An antibody Fv against a bacterial DUF5678 domain-containing protein

The starting design was a 236-residue antibody Fv that sat on a bacterial DUF5678 domain-containing protein with its heavy chain over mostly hydrophobic surface and its light chain beside exposed lysines. All structures and binding outcomes here were computed, and none was measured. Numbering runs sequentially along each chain and follows no antibody scheme.

Target sequence: MYKTKFSNDEYFRKNFTELVNKYGGLWIAIAGGKKVMVGPKHMLSEMFKKARKKFPGDTPLISPIPKKEEIQCIL

Starting design: VH: QVQLVQSGAEVKKPGASVKVSCKASGYSSATNPLNWVRQAPGQGLEWMGWIITVVGYPNYAQKVQGRVTMTADTSTSTAYMDLRSLRSDDTAVYYCARLGWIYDGDELYLRDVWGQGTTVTVSS VL: DIVMTQTPLSLSVTPGQPASISCKSSQSPVSEHGELDFYWYLQKPGQPPQLLIYEVSIRASGVPDRFSGSGSGTDFTLKISRVEAEDVGIYYCMQIYNTRWTFGQGTKVEIK

Predicted structure:
């Protein structure tokens, strides 16, 4: 049960540099340990619903993806 | 129900450091960055920065950059704000805050959560 | 830097009367993706701030309908149709730009 939370966190952590490079300034929905959708903030409701539909037993991770110029530590 | 609980009041001398903790409890699967905001006595709110707790990556306000470190321990759901080289104008109430989206069955709602505040007094 | 200027800085209101607070921003809160990242907060005495309005005009959960937000461009307004004793405190406008928060200087609302 609790493994999907670690799986979503682990996906985000492992892929963070790539996500910043490709999608900085957008938001991500992660469920089932996978990227479900990336989009602007006004699409968060749709993104969350899509993640819940694809992985109904999972609570999605929703997070902004910072722009590369907003990162103040070494990636 | 999501709650942010902060560490207790601190009294410090100029040049010292302070580390404020912020523990999250309850529901928090959908997350925005955790923000830190301070308020000097009789003054307005001043944003200090944020941390994306799941990845441990911070972004600092220019005014405090170089003196602040924000960290998170996901195993204890606790974030920390460490402010170094304290000056008298760092005297303030320090808040952690999260403006986050929560899922309520069929809908996603925007919800803000603020810690109770931590008073830090810097005096000689 | 973004500067948000609130007018007035202080209001003294007879209970049951309306109040209006203006916030002018040096920069539009509309993001490059069309997002409206403009907010109103209330800080009651001895409490942390609490969200009243998001996306310029949407009331947060549990906020009474006597609070309304409006505005466009760089000019925004919070209205309280009938001020009650529980509405005293300091009101802040806030905008988020590139994840950074900027607050107005605050408007203190008191009962006469």
């Amino acid at each position: 049960m609790y493994k999907t939370k670690f799986s979503n966190d682990e996906y985000f952590r492992k892929n963070f540099t790539e996500l910043v490079n490709k999608y900085g300034g957008l938001w991500i929905a992660i469920a089932g340990g996978k990227k479900v959708m990336v989009g602007p903030k006004h699409m968060l409701s749709e993104m969350f619903k899509k993640a819940r539909k694809k992985f109904p037993g999972d609570t999605p991770l929703i997070s902004p993806i910072p722009k590369k110029e907003e990162i103040q530590c070494i990636l | 129900q999501v709650q942010l609980v902060q560490s207790g009041a601190e009294v410090k001398k100029p040049g010292a450091s302070v580390k404020v903790s912020c523990k999250a409890s309850g529901y928090s699967s959908a997350t925005n960055p955790l923000n830190w905001v301070r308020q000097a006595p009789g003054q307005g709110l001043e944003w200090m920065g944020w941390i994306i707790t799941v990845v441990g990556y911070p972004n600092y306000a220019q005014k405090v950059q170089g003196r602040v470190t924000m960290t998170a321990d996901t195993s204890t759901s606790t974030a920390y704000m460490d402010l170094r080289s304290l000056r008298s104008d760092d005297t303030a109430v320090y808040y952690c805050a999260r403006l986050g989206w929560i899922y309520d069955g069929d809908e996603l709602y925007l919800r803000d959560v603020w810690g109770q505040g931590t008073t830090v007094t810097v005096s000689s | 830097d973004i500067v948000m200027t609130q007018t007035p800085l202080s209001l003294s209101v007879t209970p049951g009367q309306p109040a209006s607070i203006s916030c002018k921003s040096s920069q539009s809160p509309v993001s490059e993706h069309g997002e409206l990242d403009f907010y109103w907060y209330l800080q009651k005495p001895g409490q942390p701030p609490q969200l009243l309005i998001y996306e310029v005009s949407i009331r947060a959960s549990g906020v009474p309908d006597r609070f309304s937000g409006s505005g466009s461009g760089t000019d925004f307004t919070l209205k309280i149709s009938r001020v009650e004793a529980e509405d005293v405190g300091i009101y802040y406008c806030m905008q988020i730009y590139n994840t950074r928060w900027t607050f107005g200087q605050g408007t203190k609302v008191e009962i006469k």

Heavy CDR-H2 covered target Phe12, Arg13, Phe16 and Pro66, CDR-H1 lay along the target strand at Ile62 and Pro64, and CDR-H3 rested on the helix bearing target Leu44 and Phe48. In CDR-L1, light Glu32 and Asp37 formed salt bridges with target Lys67 and Lys41, respectively.

In the computational screen, the first candidate, heavy p.Pro33Leu with light p.Asn98Arg, was predicted to leave binding about unchanged. Leucine took over the proline's nonpolar contact with target Pro64. Light Asn98 had only grazed target Lys67 and Glu70, and arginine put a like charge near that lysine. The starting sequence remained the working design.

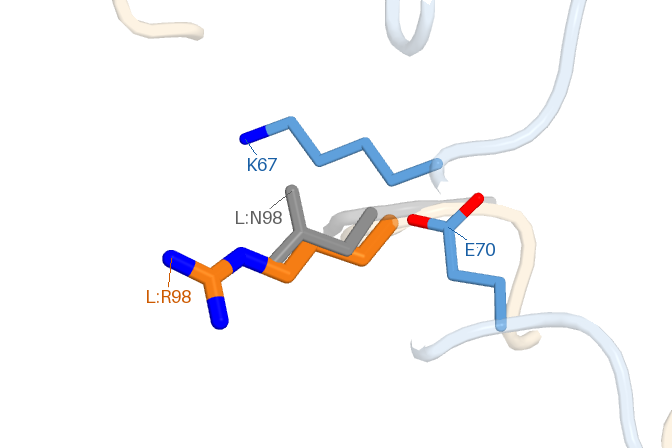
Light p.Asn98Arg beside target Lys67 and Glu70, with the old side chain gray, the new one orange and target residues blue. Throughout, dashed lines are the polar contacts of just the one model drawn; the text follows the consensus of the predictions, so the two can differ.

Compared with the working design, the candidate carrying light p.His33Tyr showed little change in predicted affinity. Either ring lay against target Leu26 and Pro40, and the tyrosine hydroxyl found no new partner. Histidine stayed.

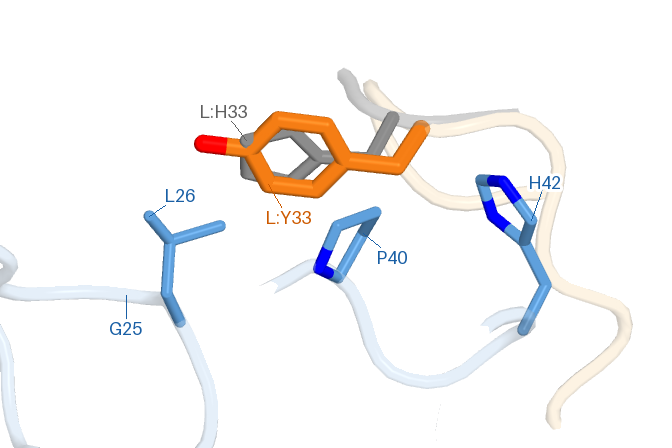
Light p.His33Tyr with target Gly25, Leu26, Pro40 and His42.

In the heavy p.Val55Tyr variant, the modelled hold on the target was far weaker. Valine had nestled against target Phe12, Arg13 and Phe16, whereas the tyrosine variant could not be placed reliably. The large ring may not have fitted a site suited to a short branched side chain, and valine was retained.

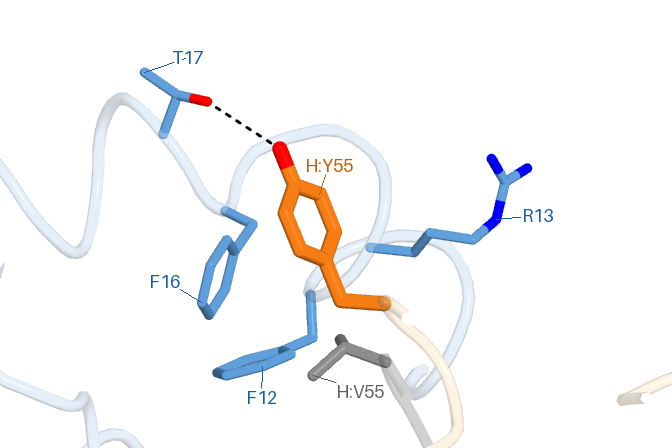
Heavy p.Val55Tyr with target Phe12, Arg13, Phe16 and Thr17.

With heavy p.Pro33Val and light p.Arg100Lys engineered in, the Fv was predicted to be an essentially unchanged partner. Valine, like leucine earlier, preserved the contact with target Pro64, and neither basic residue at light position 100 engaged the target consistently. The pair was not kept.

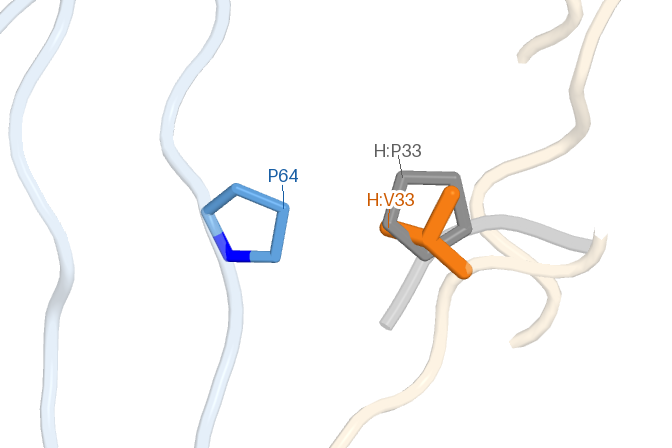
Heavy p.Pro33Val beside target Pro64.

Swapping in heavy p.Pro58Thr gave a far stronger predicted binder, which became the working design. Proline had merely brushed target Gln72 and Cys73. Threonine hydrogen-bonded to the backbone of Gln72 through both its own backbone and its side chain. Proline lacks an amide hydrogen and restricts the main chain, so replacing it plausibly let this end of CDR-H2 pair with the target loop. Elsewhere, heavy Thr31 gained contact with target Phe12 and a hydrogen bond to Ser63, while heavy Val54 lost its contact with target Asp9 and its backbone bond to Arg13.

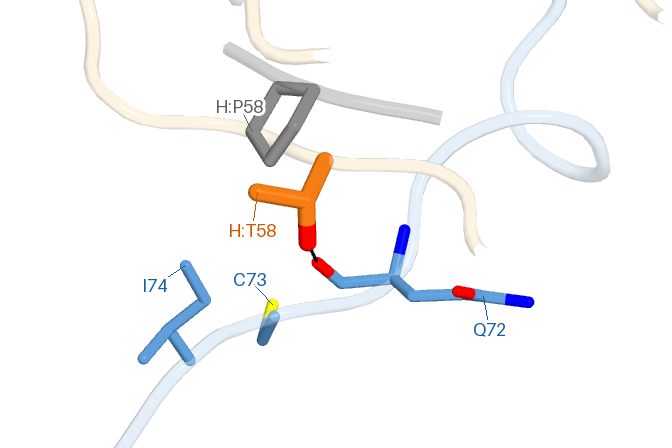
Heavy p.Pro58Thr with target Gln72, Cys73 and Ile74.

Light p.Leu36Ile with light p.Asp37Leu was predicted to weaken binding and was dropped. Position 36 lost a marginal contact with target Lys41, and leucine at 37 could not replace the aspartate's salt bridge to it. Light His33 and Glu35 also left target Pro40, although Glu35 gained a hydrogen bond to target Trp27. The lost charge pair seemed the likeliest cause, but neither mutation was tried alone.

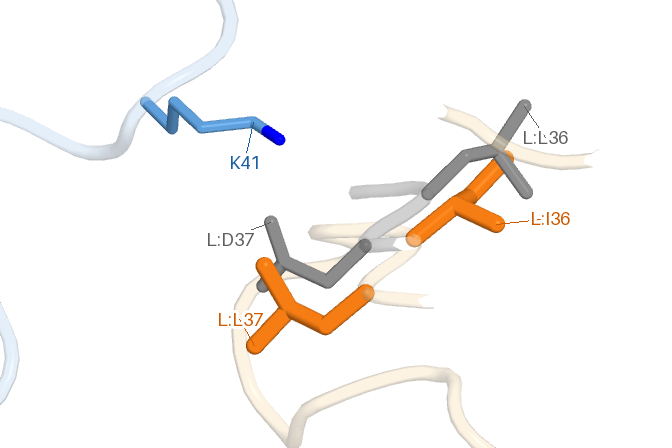
Light p.Asp37Leu and p.Leu36Ile beside target Lys41.

Relative to the working design, the candidate carrying heavy p.Trp101Tyr and p.Tyr103Leu showed a gain in predicted affinity. The smaller ring at 101 still met target Trp27, Lys41 and Leu44. Leucine at 103 stayed against target Phe48 and also reached Arg52, which now formed a hydrogen bond with the backbone of heavy Gly105 and a salt bridge with heavy Asp106. Heavy Asn59 and light Glu35 lost packing against target Glu70 and Pro40, respectively. Reduced bulk may have let CDR-H3 settle along the helix, though the credit could not be divided. Both mutations joined heavy Thr58 in the working design.

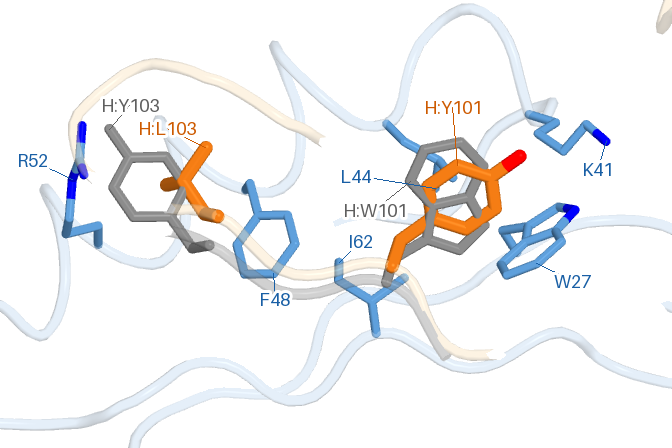
Heavy p.Trp101Tyr and p.Tyr103Leu with target Trp27, Lys41, Leu44, Phe48, Arg52 and Ile62.

In the heavy p.Ser29Arg variant, the computed hold on the target was weaker, so serine stayed. It had skimmed target Leu61, while arginine found no lasting partner. Heavy Tyr57 gained contact with target Cys73, but heavy Thr31 left target Asp9 and heavy Asp106 lost its salt bridge, suggesting an indirect cost.

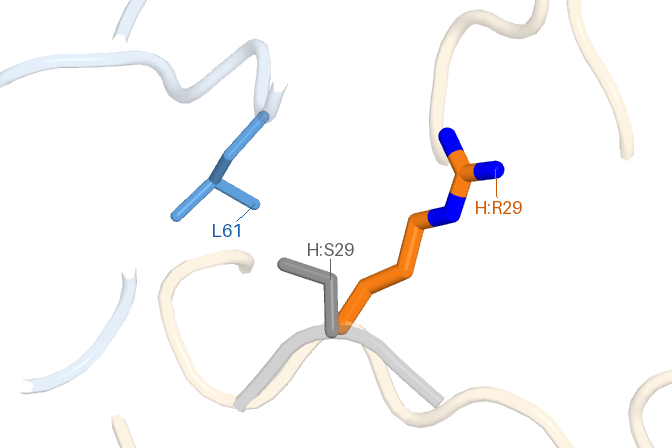
Heavy p.Ser29Arg beside target Leu61.

Engineering in heavy p.Asn32His and p.Gly105Asn made the Fv a looser predicted partner. Histidine leaned on target Pro64 but gave up the asparagine's hydrogen bond to the backbone of target Ile62. Position 105 lost its backbone bond to target Arg52, perhaps because the loop needed glycine's flexibility, and heavy Thr31 again left target Asp9. Either mutation could have been responsible, and neither was kept.

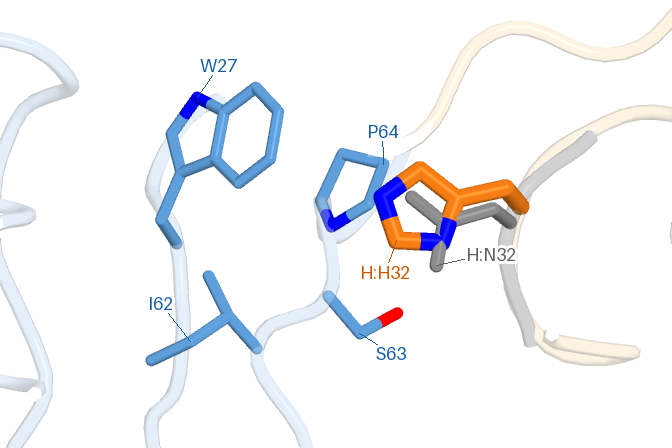
Heavy p.Asn32His with target Trp27, Ile62, Ser63 and Pro64.

With light p.Glu35Asn and p.Asn98Arg swapped in, the candidate was expected to bind much like the working design, which stood. Asparagine at 35 still touched target Lys41 without the glutamate's hydrogen bond to its backbone, and arginine at 98 made only glancing contact with target Glu70, where asparagine had sat closely. That hydrogen bond therefore appeared dispensable.

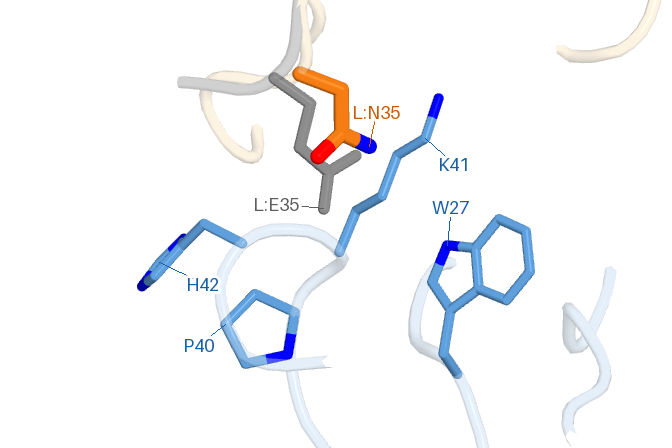
Light p.Glu35Asn with target Trp27, Pro40, Lys41 and His42.

In the screen, light p.Asn98Trp was predicted to weaken binding and was set aside. The indole kept the contact with target Glu70 and added Lys67, and light Glu35 regained target Pro40, while heavy Thr31 lost target Asp9. The local contacts did not explain the decline, though a bulky hydrophobic ring may have suited this charged patch poorly.

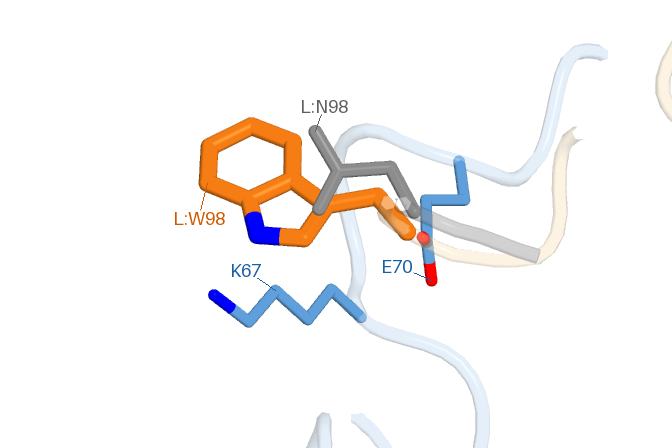
Light p.Asn98Trp beside target Lys67 and Glu70.

Against the working design, the candidate carrying heavy p.Pro33Arg and light p.Glu32Tyr showed a loss of predicted affinity. Arginine scarcely reached target Pro64, which proline, leucine and valine had all covered. Tyrosine lay against target Lys67 but could not reproduce the glutamate's salt bridge. Either mismatch might have accounted for the loss, and both mutations were discarded.

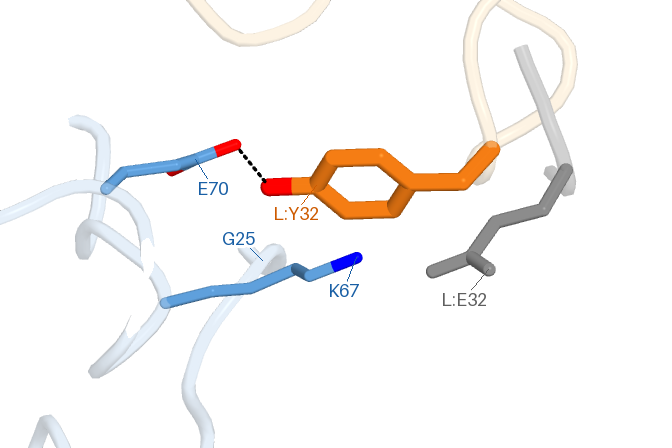
Light p.Glu32Tyr with target Gly25, Lys67 and Glu70.

In the light p.Ile58Asn variant, the modelled hold was about the same, and isoleucine stayed. Neither residue at this CDR-L2 position made sustained contact with the target. A salt bridge appeared between light Glu55 and target Lys41 as the one between heavy Asp106 and target Arg52 disappeared, possibly an even trade.

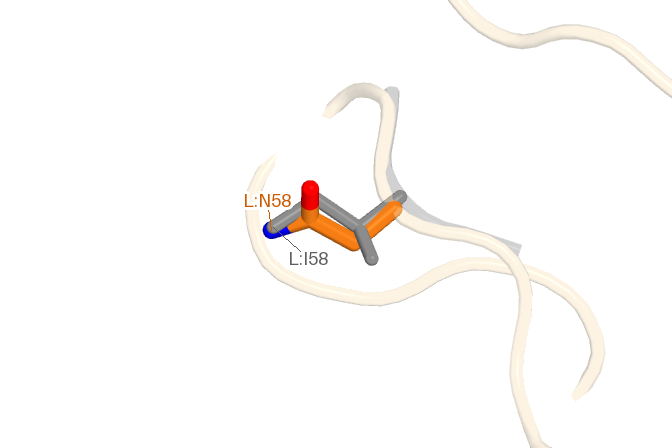
Light p.Ile58Asn, with no target residue close enough to be drawn.

When light p.Asn98Arg was engineered in alone, the Fv was predicted to remain much the same partner. Arginine rested against target Glu70 as asparagine had, forming no salt bridge despite the opposite charges. Heavy Tyr57 picked up target Cys73 without evident benefit, and the mutation was not adopted.

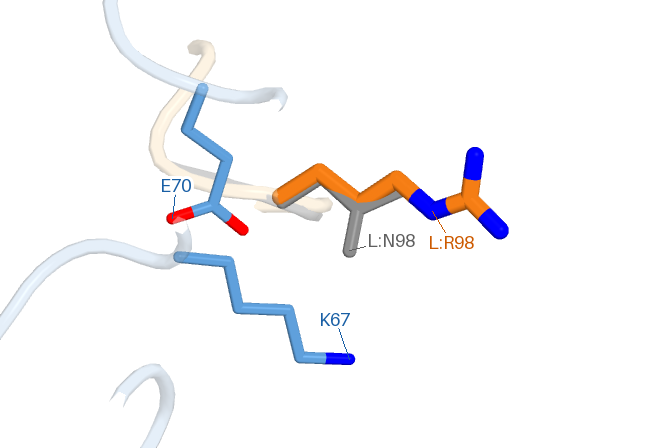
Light p.Asn98Arg beside target Lys67 and Glu70.

Swapping in heavy p.Tyr27Asn and p.Val54Ile left predicted binding close to that of the working design, so neither was carried forward. Asparagine gave up the tyrosine's contact with target Lys5, while the longer isoleucine kept target Phe12 and Arg13 and extended to Asp9. Heavy Trp50 also met target Pro66. These changes may have been minor or may have cancelled.

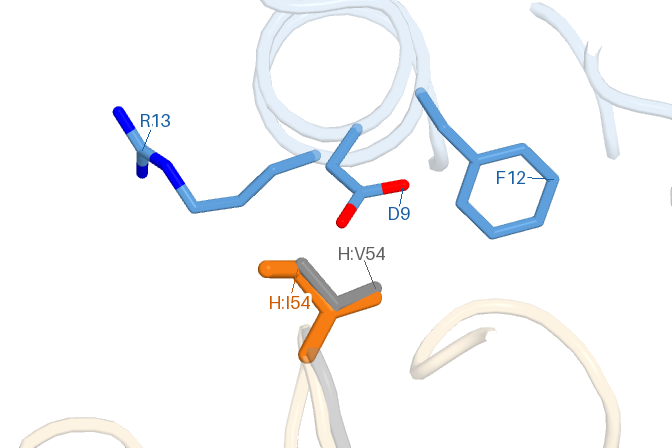
Heavy p.Val54Ile with target Asp9, Phe12 and Arg13.

Heavy p.Asn59Val was predicted to weaken binding greatly and was rejected. The asparagine amide had hydrogen-bonded to target Gln72 and the backbone of Glu70, whereas nonpolar valine made no stable contact. Heavy Asn32 also lost its bond to target Ile62, amid other shifts in both chains. Since the mutation came alone, it pointed to Asn59 as a polar anchor.

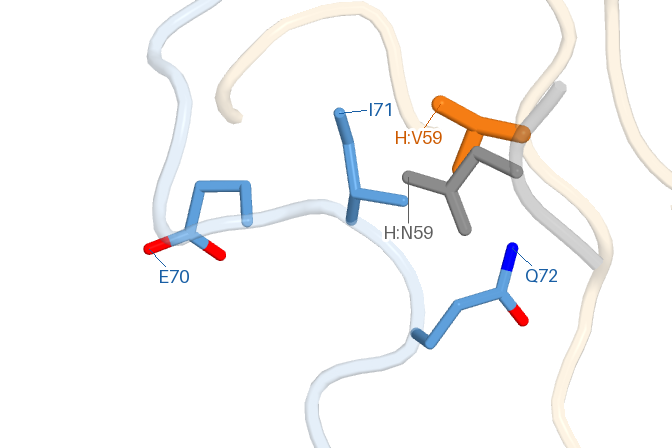
Heavy p.Asn59Val with target Glu70, Ile71 and Gln72.

Compared with the working design, the candidate carrying heavy p.Thr58Ala showed lower predicted affinity, and threonine stayed. Both residues made the backbone hydrogen bond with target Gln72, and the threonine side-chain bond seen earlier was no longer evident in the working design, so the contacts did not explain the loss. Threonine's hydroxyl or its preference for extended backbone shapes may have contributed something beyond the removal of proline.

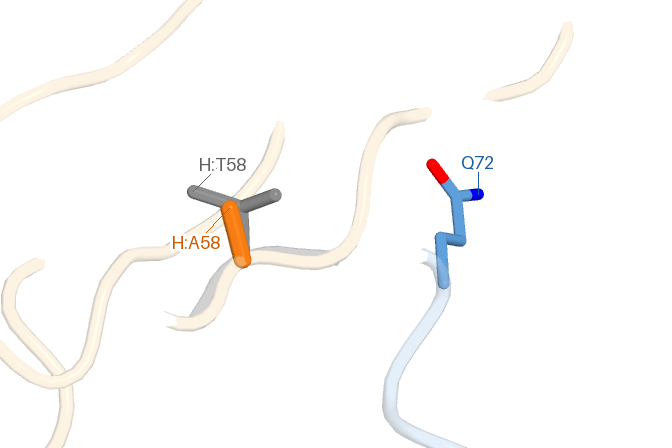
Heavy p.Thr58Ala beside target Gln72.

The best design overall carried heavy p.Pro58Thr, p.Trp101Tyr and p.Tyr103Leu with the original light chain. It was predicted to bind far better than the starting design, and its interface was modelled with confidence.

Final design: VH: QVQLVQSGAEVKKPGASVKVSCKASGYSSATNPLNWVRQAPGQGLEWMGWIITVVGYTNYAQKVQGRVTMTADTSTSTAYMDLRSLRSDDTAVYYCARLGYILDGDELYLRDVWGQGTTVTVSS VL: DIVMTQTPLSLSVTPGQPASISCKSSQSPVSEHGELDFYWYLQKPGQPPQLLIYEVSIRASGVPDRFSGSGSGTDFTLKISRVEAEDVGIYYCMQIYNTRWTFGQGTKVEIK

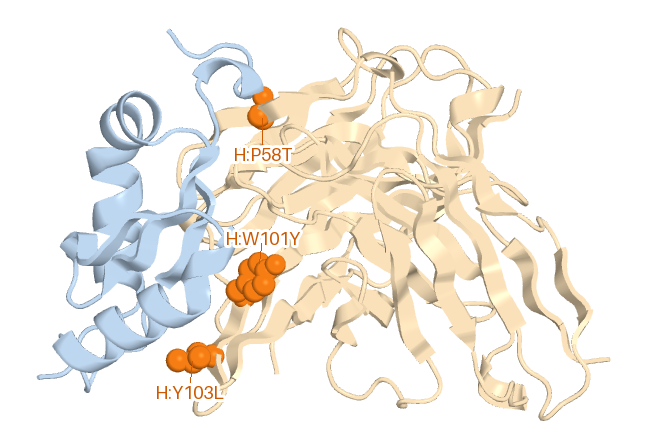
The whole final complex, with the target pale blue, the binder pale orange and side chains that differ from the start as orange spheres.

The predictions most clearly favored polar pairing with target Glu70 and Gln72, through threonine at heavy 58 and asparagine at heavy 59. They also favored a compact hydrophobic residue at heavy 55, by target Arg13 and Phe16, and the combination of heavy Tyr101 and Leu103 along the target helix from Lys41 to Arg52. Heavy 33 accepted proline, leucine or valine against target Pro64. On evidence from paired mutations only, they supported keeping heavy Asn32 and Gly105 for their hydrogen bonds, and acidic residues at light 32 and 37 opposite target Lys67 and Lys41. They disfavored proline or alanine at heavy 58, valine at heavy 59, tyrosine at heavy 55, arginine at heavy 29 and tryptophan at light 98.